Student: The target is a glycosyltransferase from Hyphomicrobiales: MATLITVLKGGGRYDATWVARLADGVRRHAPTFERILCLTDLPLAVDGVERVPLRHDWPAWWAKMEAFRPGLVDGTALLCDLDTVLTGPADALAEPGLAAMEDYFHRGRVSSALLRWHGDELSPLYAAFAAEPERWMRPGSCGPVPNAVHGDQVVIDHLLGRRDRRPLFLQHRYPALLDFYDPRRDAHGPVVIFIGDAKPDTAQGSVHAAWLGSRGKGNPDSPRPPSALER

The starting design is an 89-residue minibinder: PTEAERAELAELLKQMDDLARRLKALREEAKNLPPEQEKKVLEMIEELESFNASAQADVAAGEMSVRDYDLAVVVIRRVLERLEREAAQ

Co-folded model of the target and the binder:
């Protein structure tokens, strides 16, 4: 079984619509993911998405550390950011094995935008963070990390390194899978990654349309079927 | 690389030189922010400066294509413009 996990922390720019759009893209393009979980502190009623309450009041992106809680998944798990857009076949994300996106800004370092593991394999990361969350959230807590803005992915990369666990990088294992959004071209995919303050809601063309689920949205007079995610 | 790609790269390097000057200017402007905000802005500047240096080395070594370097310039510009707006508030 493969489970996609996304995290929706209240108080930020994201809401249930973002969860619904990610789930729709996953259902269309990565149907091997039989379960979609959303860890959230908000009410959520999105068809095909299981709501899992957040246990902690960790702010912003730090809530993503709850994805490593033991007992959430029995098989392949993929942590996936809400601003990921699928435009084509992406079931490679559901293959087994410890893997991560390589950070766009730092070669050789893990990005938390996409992280894949098995079962409870990463529960030690949750245990370490939950024991001292204020320590880990503090810049410098991971020692000298050259030229990296502190955040969840710095801590994740550090804790993986301390445990001698080095994921394969998705860009290396699947060279044509991830595609960083470039506003100067139209076609992207199959997995579109946003960087540098670009986001799907401000994107243009086919990527924006894919995010909206909008095969009928180019004609405002056409009736739009209810999406499976709205039911 | 082709002659057209070399010309494109030369233009991109000029654009990156301008961004590097703007990063230096922002570092000075950040000194006028509250200490917590100054710290965050300086961390972002260091990340962008390091990424710029790494991207330039990679494109010079042929390990990054001119097209990918072009995207790096776009990314740095967008982040820098956001930081400039935030520092002005």
């Amino acid at each position: 079984m493969a489970t996609l996990i996304t995290v929706l922390k209240g108080g930020g720019r994201y809401d249930a619509t973002w969860v619904a759009r990610l789930a729709d893209g996953v259902r269309r393009h990565a149907p091997t993911f039989e379960r979609i979980l959303c860890l959230t502190d908000l009410p959520l009623a999105v068809d095909g998405v299981e709501r899992v309450p957040l246990r902690h009041d960790w702010p912003a992106w730090w809530a993503k550390m709850e994805a490593f809680r033991p007992g959430l998944v029995d098989g392949t798990a993929l942590l996936c950011d809400l601003d990921t857009v699928l435009t084509g076949p992406a079931d490679a994300l559901a293959e087994p094995g410890l893997a991560a996106m390589e950070d766009y800004f730092h070669r050789g370092r893990v990005s938390s935008a996409l992280l894949r593991w098995h079962g409870d394999e990463l529960s030690p990361l949750y245990a370490a963070f939950a024991a001292e969350p204020e320590r880990w959230m503090r810049p410098g807590s991971c020692g000298p990390v050259p030229n990296a803005v502190h955040g969840d992915q710095v801590v994740i990369d550090h804790l993986l390194g301390r445990r001698d666990r080095r994921p394969l990088f998705l860009q290396h294992r699947y060279p044509a899978l991830l595609d960083f959004y470039d506003p100067r071209r139209d076609a992207h995919g199959p997995v579109v990654i946003f960087i540098g303050d670009a986001k799907p809601d401000t994107a243009q063309g086919s990527v924006h349309a894919a995010w909206l689920g909008s095969r009928g949205k180019g004609n405002p007079d056409s009736p739009r079927p209810p999406s499976a995610l709205e039911r | 690389p082709t002659e057209a790609e070399r010309a494109e790269l030369a233009e991109l390097l000029k654009q990156m030189d301008d961004l590097a000057r703007r990063l230096k200017a922002l570092r000075e402007e950040a000194k006028n922010l509250p200490p917590e905000q100054e710290k965050k802005v300086l961390e972002m500047i260091e990340e962008l400066e390091s990424f710029n240096a790494s991207a330039q080395a990679d494109v010079a070594a042929g390990e990054m294509s001119v097209r990918d370097y072009d995207l790096a310039v776009v990314v740095i510009r967008r982040v820098l413009e956001r930081l400039e707006r935030e520092a002005a508030q």

All structures and binding outcomes here are computed predictions, with nothing measured in the laboratory.

What does D70Q, in helix 3 of the binder, do?

Tutor: It ranks far worse than the starting design, which remains the incumbent. The binder's Asp70 rests against the target's Arg184 and forms a salt bridge with it. Glutamine can hydrogen bond but has no negative charge, and the mutant cannot be placed reliably on the target. Losing the charge pair is the likely cause.

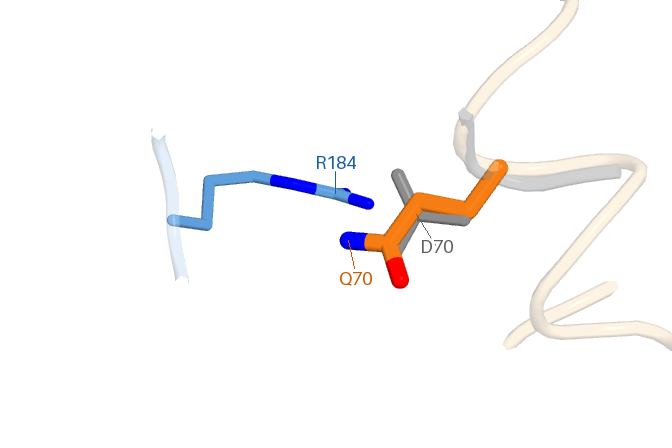
D70Q overlaid on the earlier pose near target Arg184, with the old side chain gray, the new one orange and target residues blue. Only one of the repeated predictions is pictured each time, with dashes for its possible hydrogen bonds; the text counts only contacts that most of the models share.

Student: What about F51V in helix 2 together with R82Y in helix 3?

Tutor: Predicted affinity falls sharply. In the incumbent, Phe51 lies against the target's Tyr104 and Phe105, while Arg82 makes a salt bridge to the target's Asp197. Valine has less reach than phenylalanine, and tyrosine lacks arginine's charge. No trustworthy pose emerges, and either mutation could be responsible.

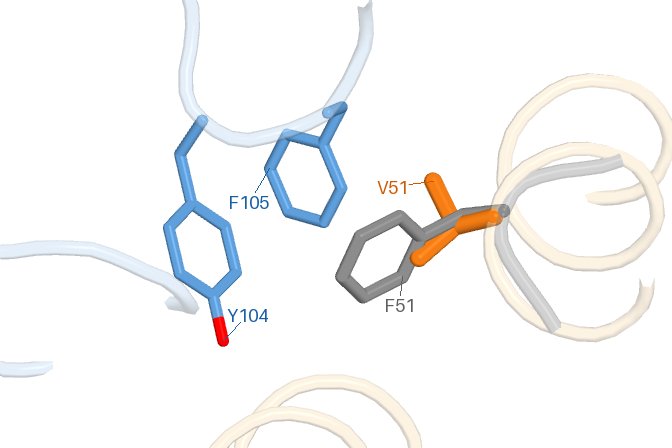
F51V superimposed on the earlier pose, with target Tyr104 and Phe105.

Student: How does L71M, in helix 3, fare?

Tutor: It ranks worse. Methionine touches the target's Asp182 just as leucine does. Elsewhere, binder Arg78 gains contact with target Ala198, and binder Glu47 loses its hydrogen bond to the backbone of target Val149. A flexible, unbranched chain may seat the helix differently, although the local contacts don't explain the drop.

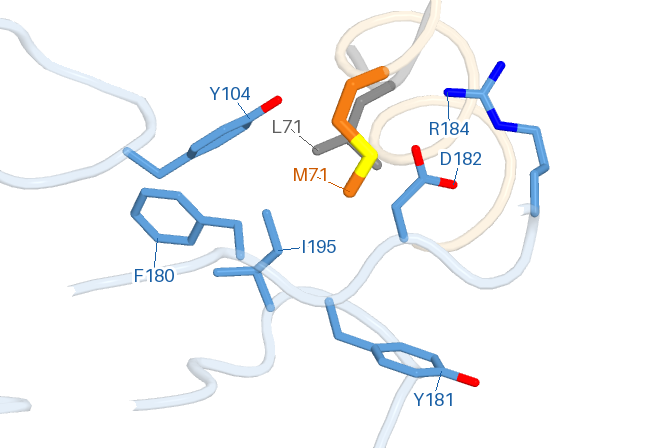
L71M among target Tyr104, Phe180, Tyr181, Asp182, Arg184 and Ile195.

Student: And E46D, in helix 2?

Tutor: This mutant ranks better and becomes the incumbent. The side chain keeps its negative charge and shortens by one carbon. Both versions only graze the target's Asn147, so the contacts offer no clear reason for the gain.

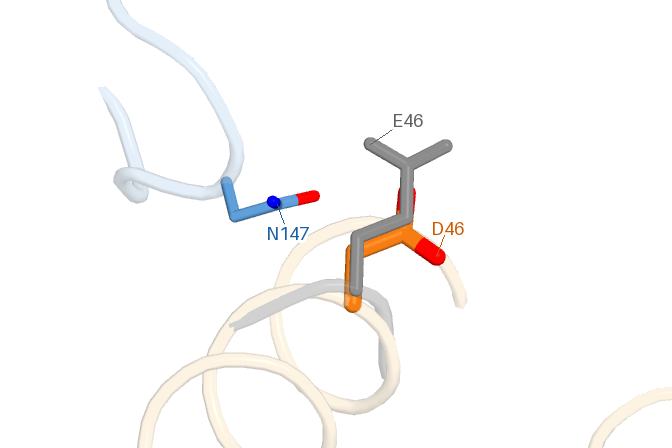
E46D beside target Asn147.

Student: With Asp46 carried forward, what comes of E43D in helix 2 plus L71I?

Tutor: The pair ranks far worse. Binder Glu43 only brushes target Val149, whereas Leu71 sits against target Phe180 and Asp182. Isoleucine branches closer to the backbone than leucine, which changes its shape and suits a helix less well. That makes L71I the likelier culprit, but neither mutation is tested alone, and there is no dependable pose to inspect.

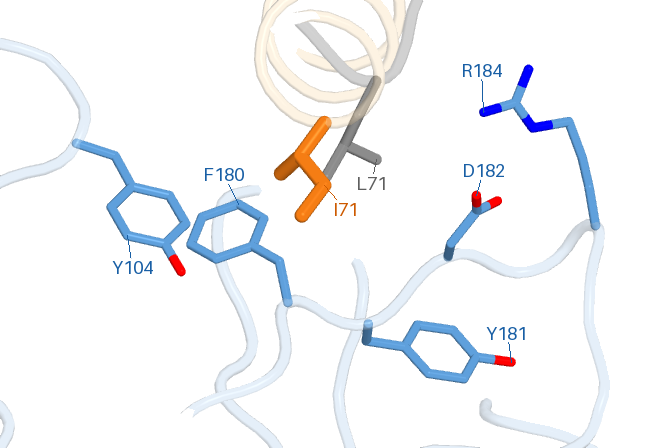
L71I with target Tyr104, Phe180, Tyr181, Asp182 and Arg184.

Student: R78E reverses a charge in helix 3. What happens?

Tutor: Predicted affinity falls. Arg78 makes only glancing contact with the target's Pro183 and Asp197. Glutamate settles against Asp197 and hydrogen bonds to its backbone, but binder Ser50 loses its hydrogen bond to target Asn147. That loss, or the cost of bringing two acidic residues together, may outweigh the new bond.

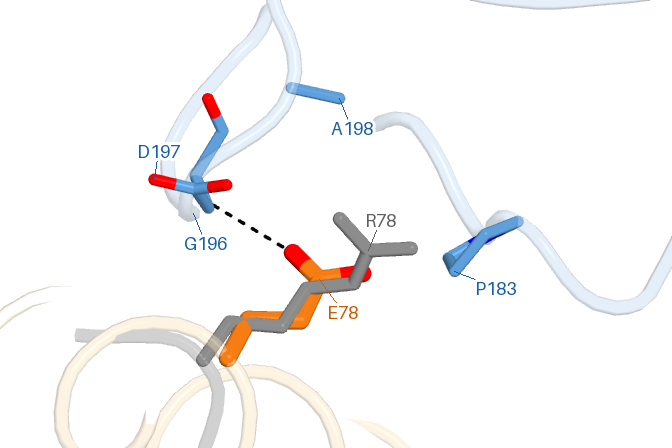
R78E near target Pro183, Gly196, Asp197 and Ala198.

Student: Suppose S50I in helix 2 is combined with A72E in helix 3.

Tutor: That ranks far worse, and the binder's placement becomes uncertain. In the incumbent, Ser50 touches and hydrogen bonds to the target's Asn147, and isoleucine has no hydroxyl to keep that bond. Ala72 just reaches the target's Tyr104, so glutamate would put bulk and charge beside an aromatic ring. Either change could plausibly hurt.

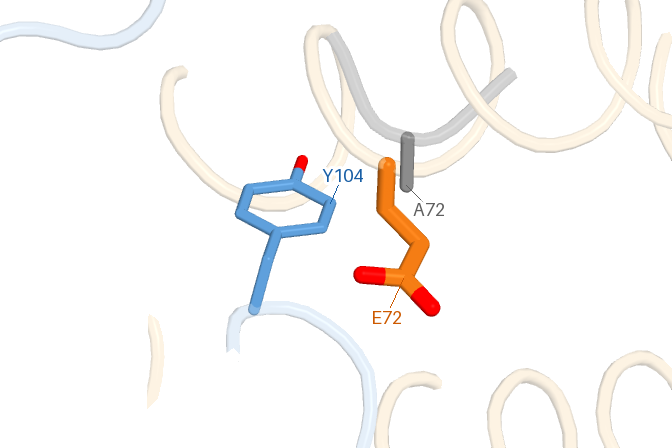
A72E next to target Tyr104.

Student: What does R82L do on its own?

Tutor: It ranks worse. Arg82's packing and salt bridge with the target's Asp197 disappear, and the binder adopts a different pose in which Leu82 merely skims target Ala148. The charge pair probably helps hold this end of helix 3 in place.

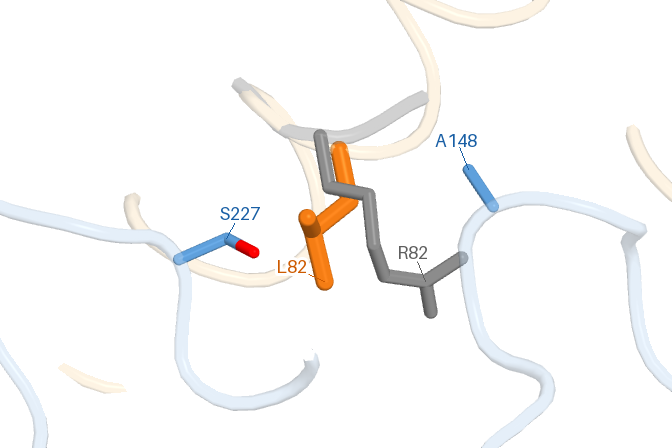
R82L with target Ala148 and Ser227, the old binder overlaid on the new pose.

Student: And R67E, near the start of helix 3?

Tutor: Predicted affinity falls. Binder Arg67 lies close to the target's Arg185, so a reversal might be expected to turn repulsion into attraction. Yet Glu67 finds no lasting partner. Contacts change along helix 2: binder Glu43 and Met44 meet target Pro146 and Ala148, respectively, but Glu47 stops packing against target His106 and Ser50 lets go of target Asn147. These distant losses may be what costs the mutant.

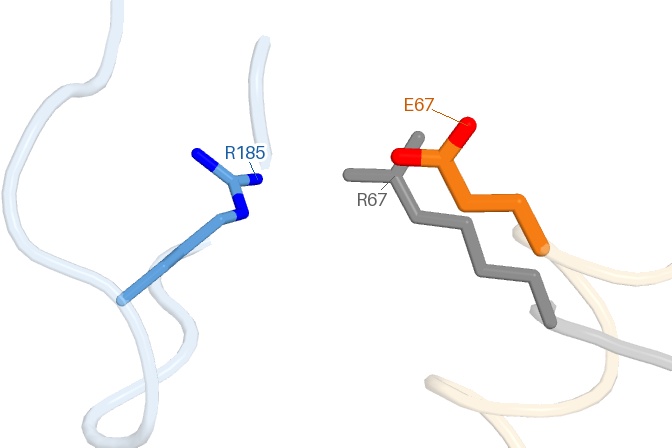
R67E and target Arg185.

Student: What about M44G in helix 2 with D68H in helix 3?

Tutor: Predicted affinity rises, and both mutations join the incumbent. Met44 has only a faint contact with the target's Val149, and glycine keeps none. Asp68 has no consistent partner, whereas His68 lies against the target's Tyr104, with hydrogen bonding that involves the backbone of each.

The pose shifts. Binder Phe51 moves from target Tyr104 to His106, Leu71 reaches target Tyr104, and Glu63 leans on target Arg107. Binder Glu47 gives up its packing against His106, and Ser50 its hydrogen bond to target Asn147. The hold on Tyr104 is an attractive explanation, but the two mutations cannot be separated.

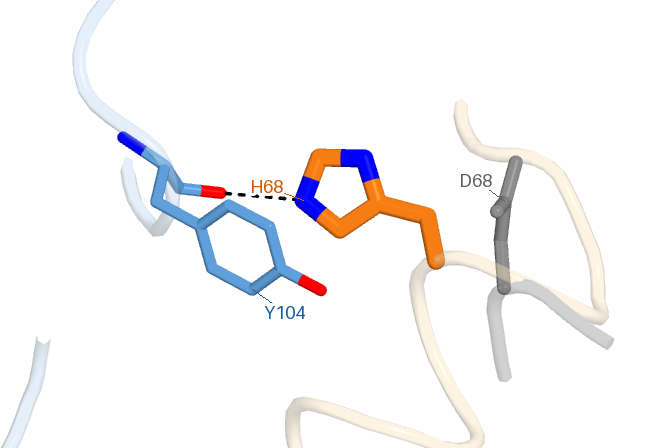
D68H beside target Tyr104.

Student: From there, how does E63L, in the loop before helix 3, do alongside R82E?

Tutor: It ranks far worse, with no convincing bound arrangement. Leucine removes the acid that rests on the target's Arg107. Glutamate at 82 replaces the salt bridge to the target's Asp197 with a likely repulsion. Both changes work against the target's charges, though their shares of the loss are unknown.

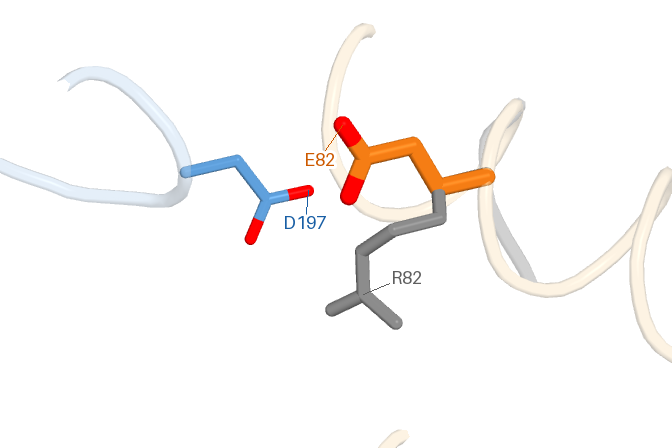
R82E overlaid on the earlier pose, with target Asp197.

Student: What if the only mutation is E63K?

Tutor: Predicted affinity falls steeply. Glu63's packing against the target's Arg107 gives way to a hydrogen bond from the backbone of Lys63, and binder Asp58 loses its salt bridge to that arginine. Binder Phe51 and Ala72 also come away from target His106 and Phe105. New contacts from Ala72 to target Tyr104 and from Arg78 to target Ala198 do not compensate. Arg107 appears to favor an acidic neighbor.

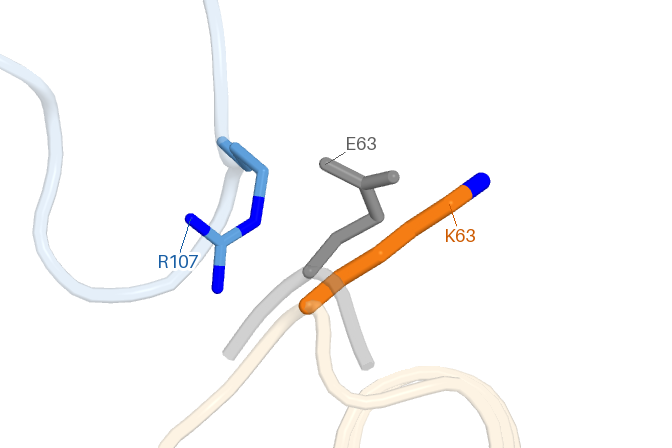
E63K beside target Arg107.

Student: How about L71Y?

Tutor: This mutant ranks far worse. Leu71 nestles among the target's Tyr104, Phe180 and Asp182. Tyrosine leaves Tyr104, adds target Tyr181 and Ile195, and hydrogen bonds to the Tyr181 backbone. As the pose shifts, binder Arg67 gains a salt bridge to target Asp179, but His68 loses its backbone hydrogen bond to Tyr104, and Phe51 and Ala72 part from target His106 and Phe105. The larger ring seems to win its contacts by levering the binder off that aromatic loop.

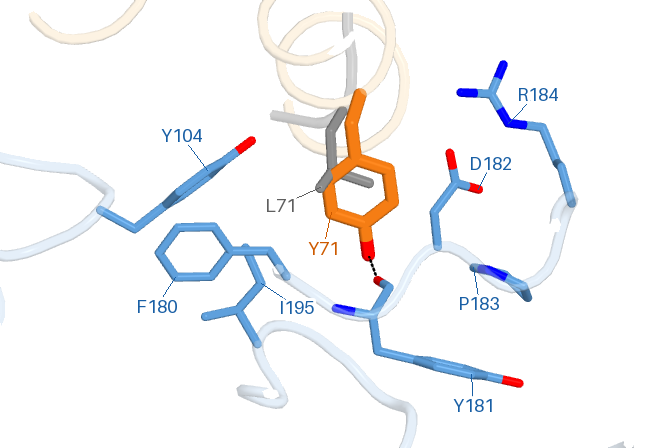
L71Y among target Tyr104, Phe180, Tyr181, Asp182, Pro183, Arg184 and Ile195.

Student: And D70L with V74L, a turn apart in helix 3?

Tutor: There is a large fall in predicted affinity, and no reliable pose. Leucine at 70 cannot keep the salt bridge to the target's Arg184. Val74 fits against target Pro183 and Arg184, where leucine may be too bulky. D70Q suggests that losing the acid could be enough, so the effect of V74L remains open.

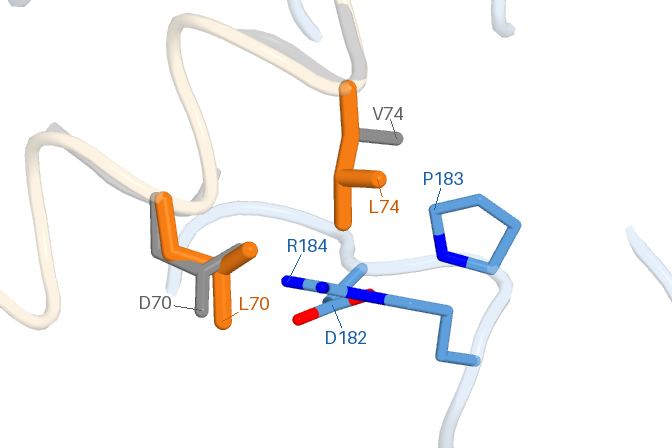
V74L and D70L superimposed on the earlier pose, with target Asp182, Pro183 and Arg184.

Student: What does F51N do?

Tutor: It ranks far better and takes over as the incumbent. Phe51 rests against the target's Phe105 and His106. Asparagine keeps the Phe105 contact and hydrogen bonds to His106, and binder Ser50 gains a hydrogen bond to the same histidine. Histidine's ring nitrogens can donate or accept such bonds, so a small polar partner probably satisfies it better than a phenyl ring does.

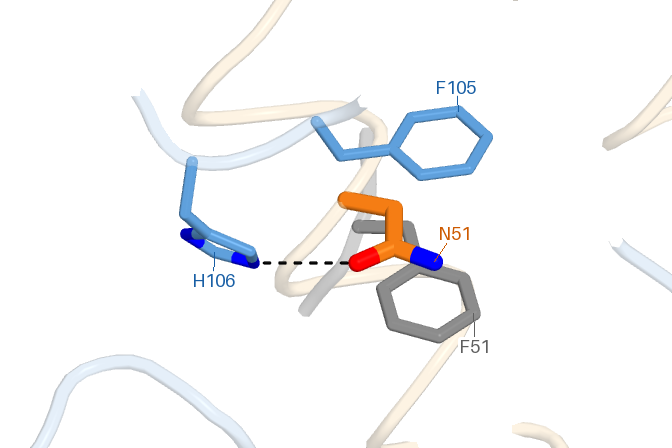
F51N with target Phe105 and His106.

Student: With Asn51 in place, what about S54T in helix 2 plus R78F?

Tutor: Predicted affinity falls a long way. Ser54 touches the target's His106 and hydrogen bonds both to it and to the backbone of target Phe105. The mutant binds in another pose, where Thr54 has no stable contact. Arg78 lies against target Pro183, while Phe78 also reaches target Tyr181, Ile195 and Gly196. Threonine's extra methyl may crowd the polar network, or the new ring may draw the binder elsewhere.

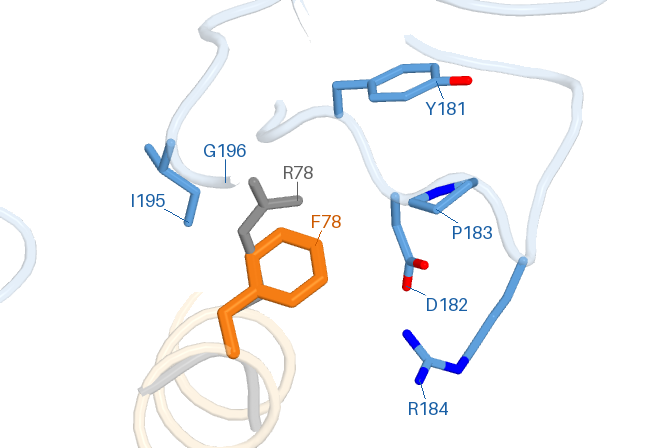
R78F with target Tyr181, Asp182, Pro183, Arg184, Ile195 and Gly196, the old binder overlaid on the new pose.

Student: And A72M?

Tutor: It ranks far worse. Both alanine and methionine touch the target's Phe105, but the pose shifts. Binder Gly44, Glu47 and Leu48 pick up target Asn147, Pro146 and Phe105, respectively. Meanwhile Glu47 leaves target Val149, Ser50 loses its hydrogen bond to target His106, and Asn51 comes off Phe105. The long side chain probably acts as a wedge where alanine allows a close approach.

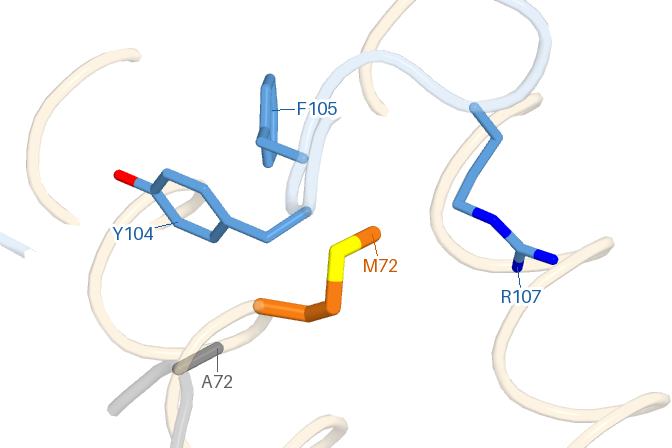
A72M near target Tyr104, Phe105 and Arg107.

Student: Which design ranks best overall?

Tutor: The one carrying M44G, E46D, F51N and D68H. It ranks far better than the start, and its interface is predicted with confidence. Its sequence is: PTEAERAELAELLKQMDDLARRLKALREEAKNLPPEQEKKVLEGIDELESNNASAQADVAAGEMSVRHYDLAVVVIRRVLERLEREAAQ

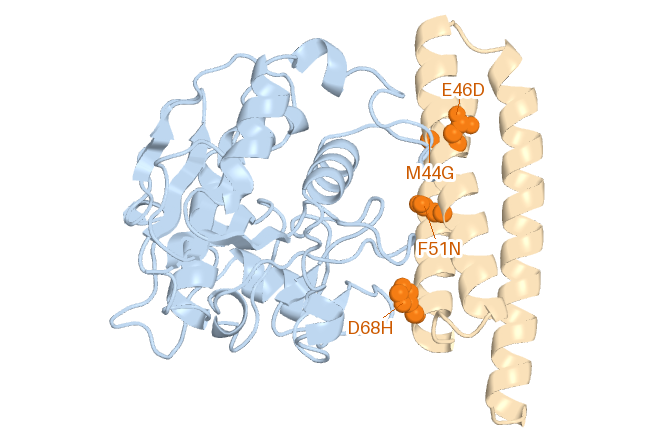
The whole final complex, with the target pale blue, the binder pale orange and side chains that differ from the start as orange spheres.

Student: So what does this target want from a binder?

Tutor: The predictions favor a close fit around the target's loop from Tyr104 to Arg107. Small polar binder residues, Ser50, Asn51 and Ser54, hydrogen bond to target His106, with the clearest evidence for Asn51. Binder His68 engages target Tyr104, although its benefit is seen only together with M44G.

Helix 3 supplies the nonpolar packing. Leucine is preferred at 71, against target Tyr104, Phe180 and Asp182, and a small alanine at 72, against target Phe105. Binder Val74, Val75, Ile76 and Val79 extend that surface, but none is tested alone. Around it, the predictions favor complementary charges: acids at binder positions 63 and 70 for target Arg107 and Arg184, and arginine at 82 for target Asp197.

They disfavor removing or reversing those charges, swapping binder Arg67 or Arg78 for glutamate, and adding bulk at 71 or 72. Extra contacts from a larger side chain can come with lower predicted affinity when the binder loses its hold on the target's Tyr104, Phe105 and His106.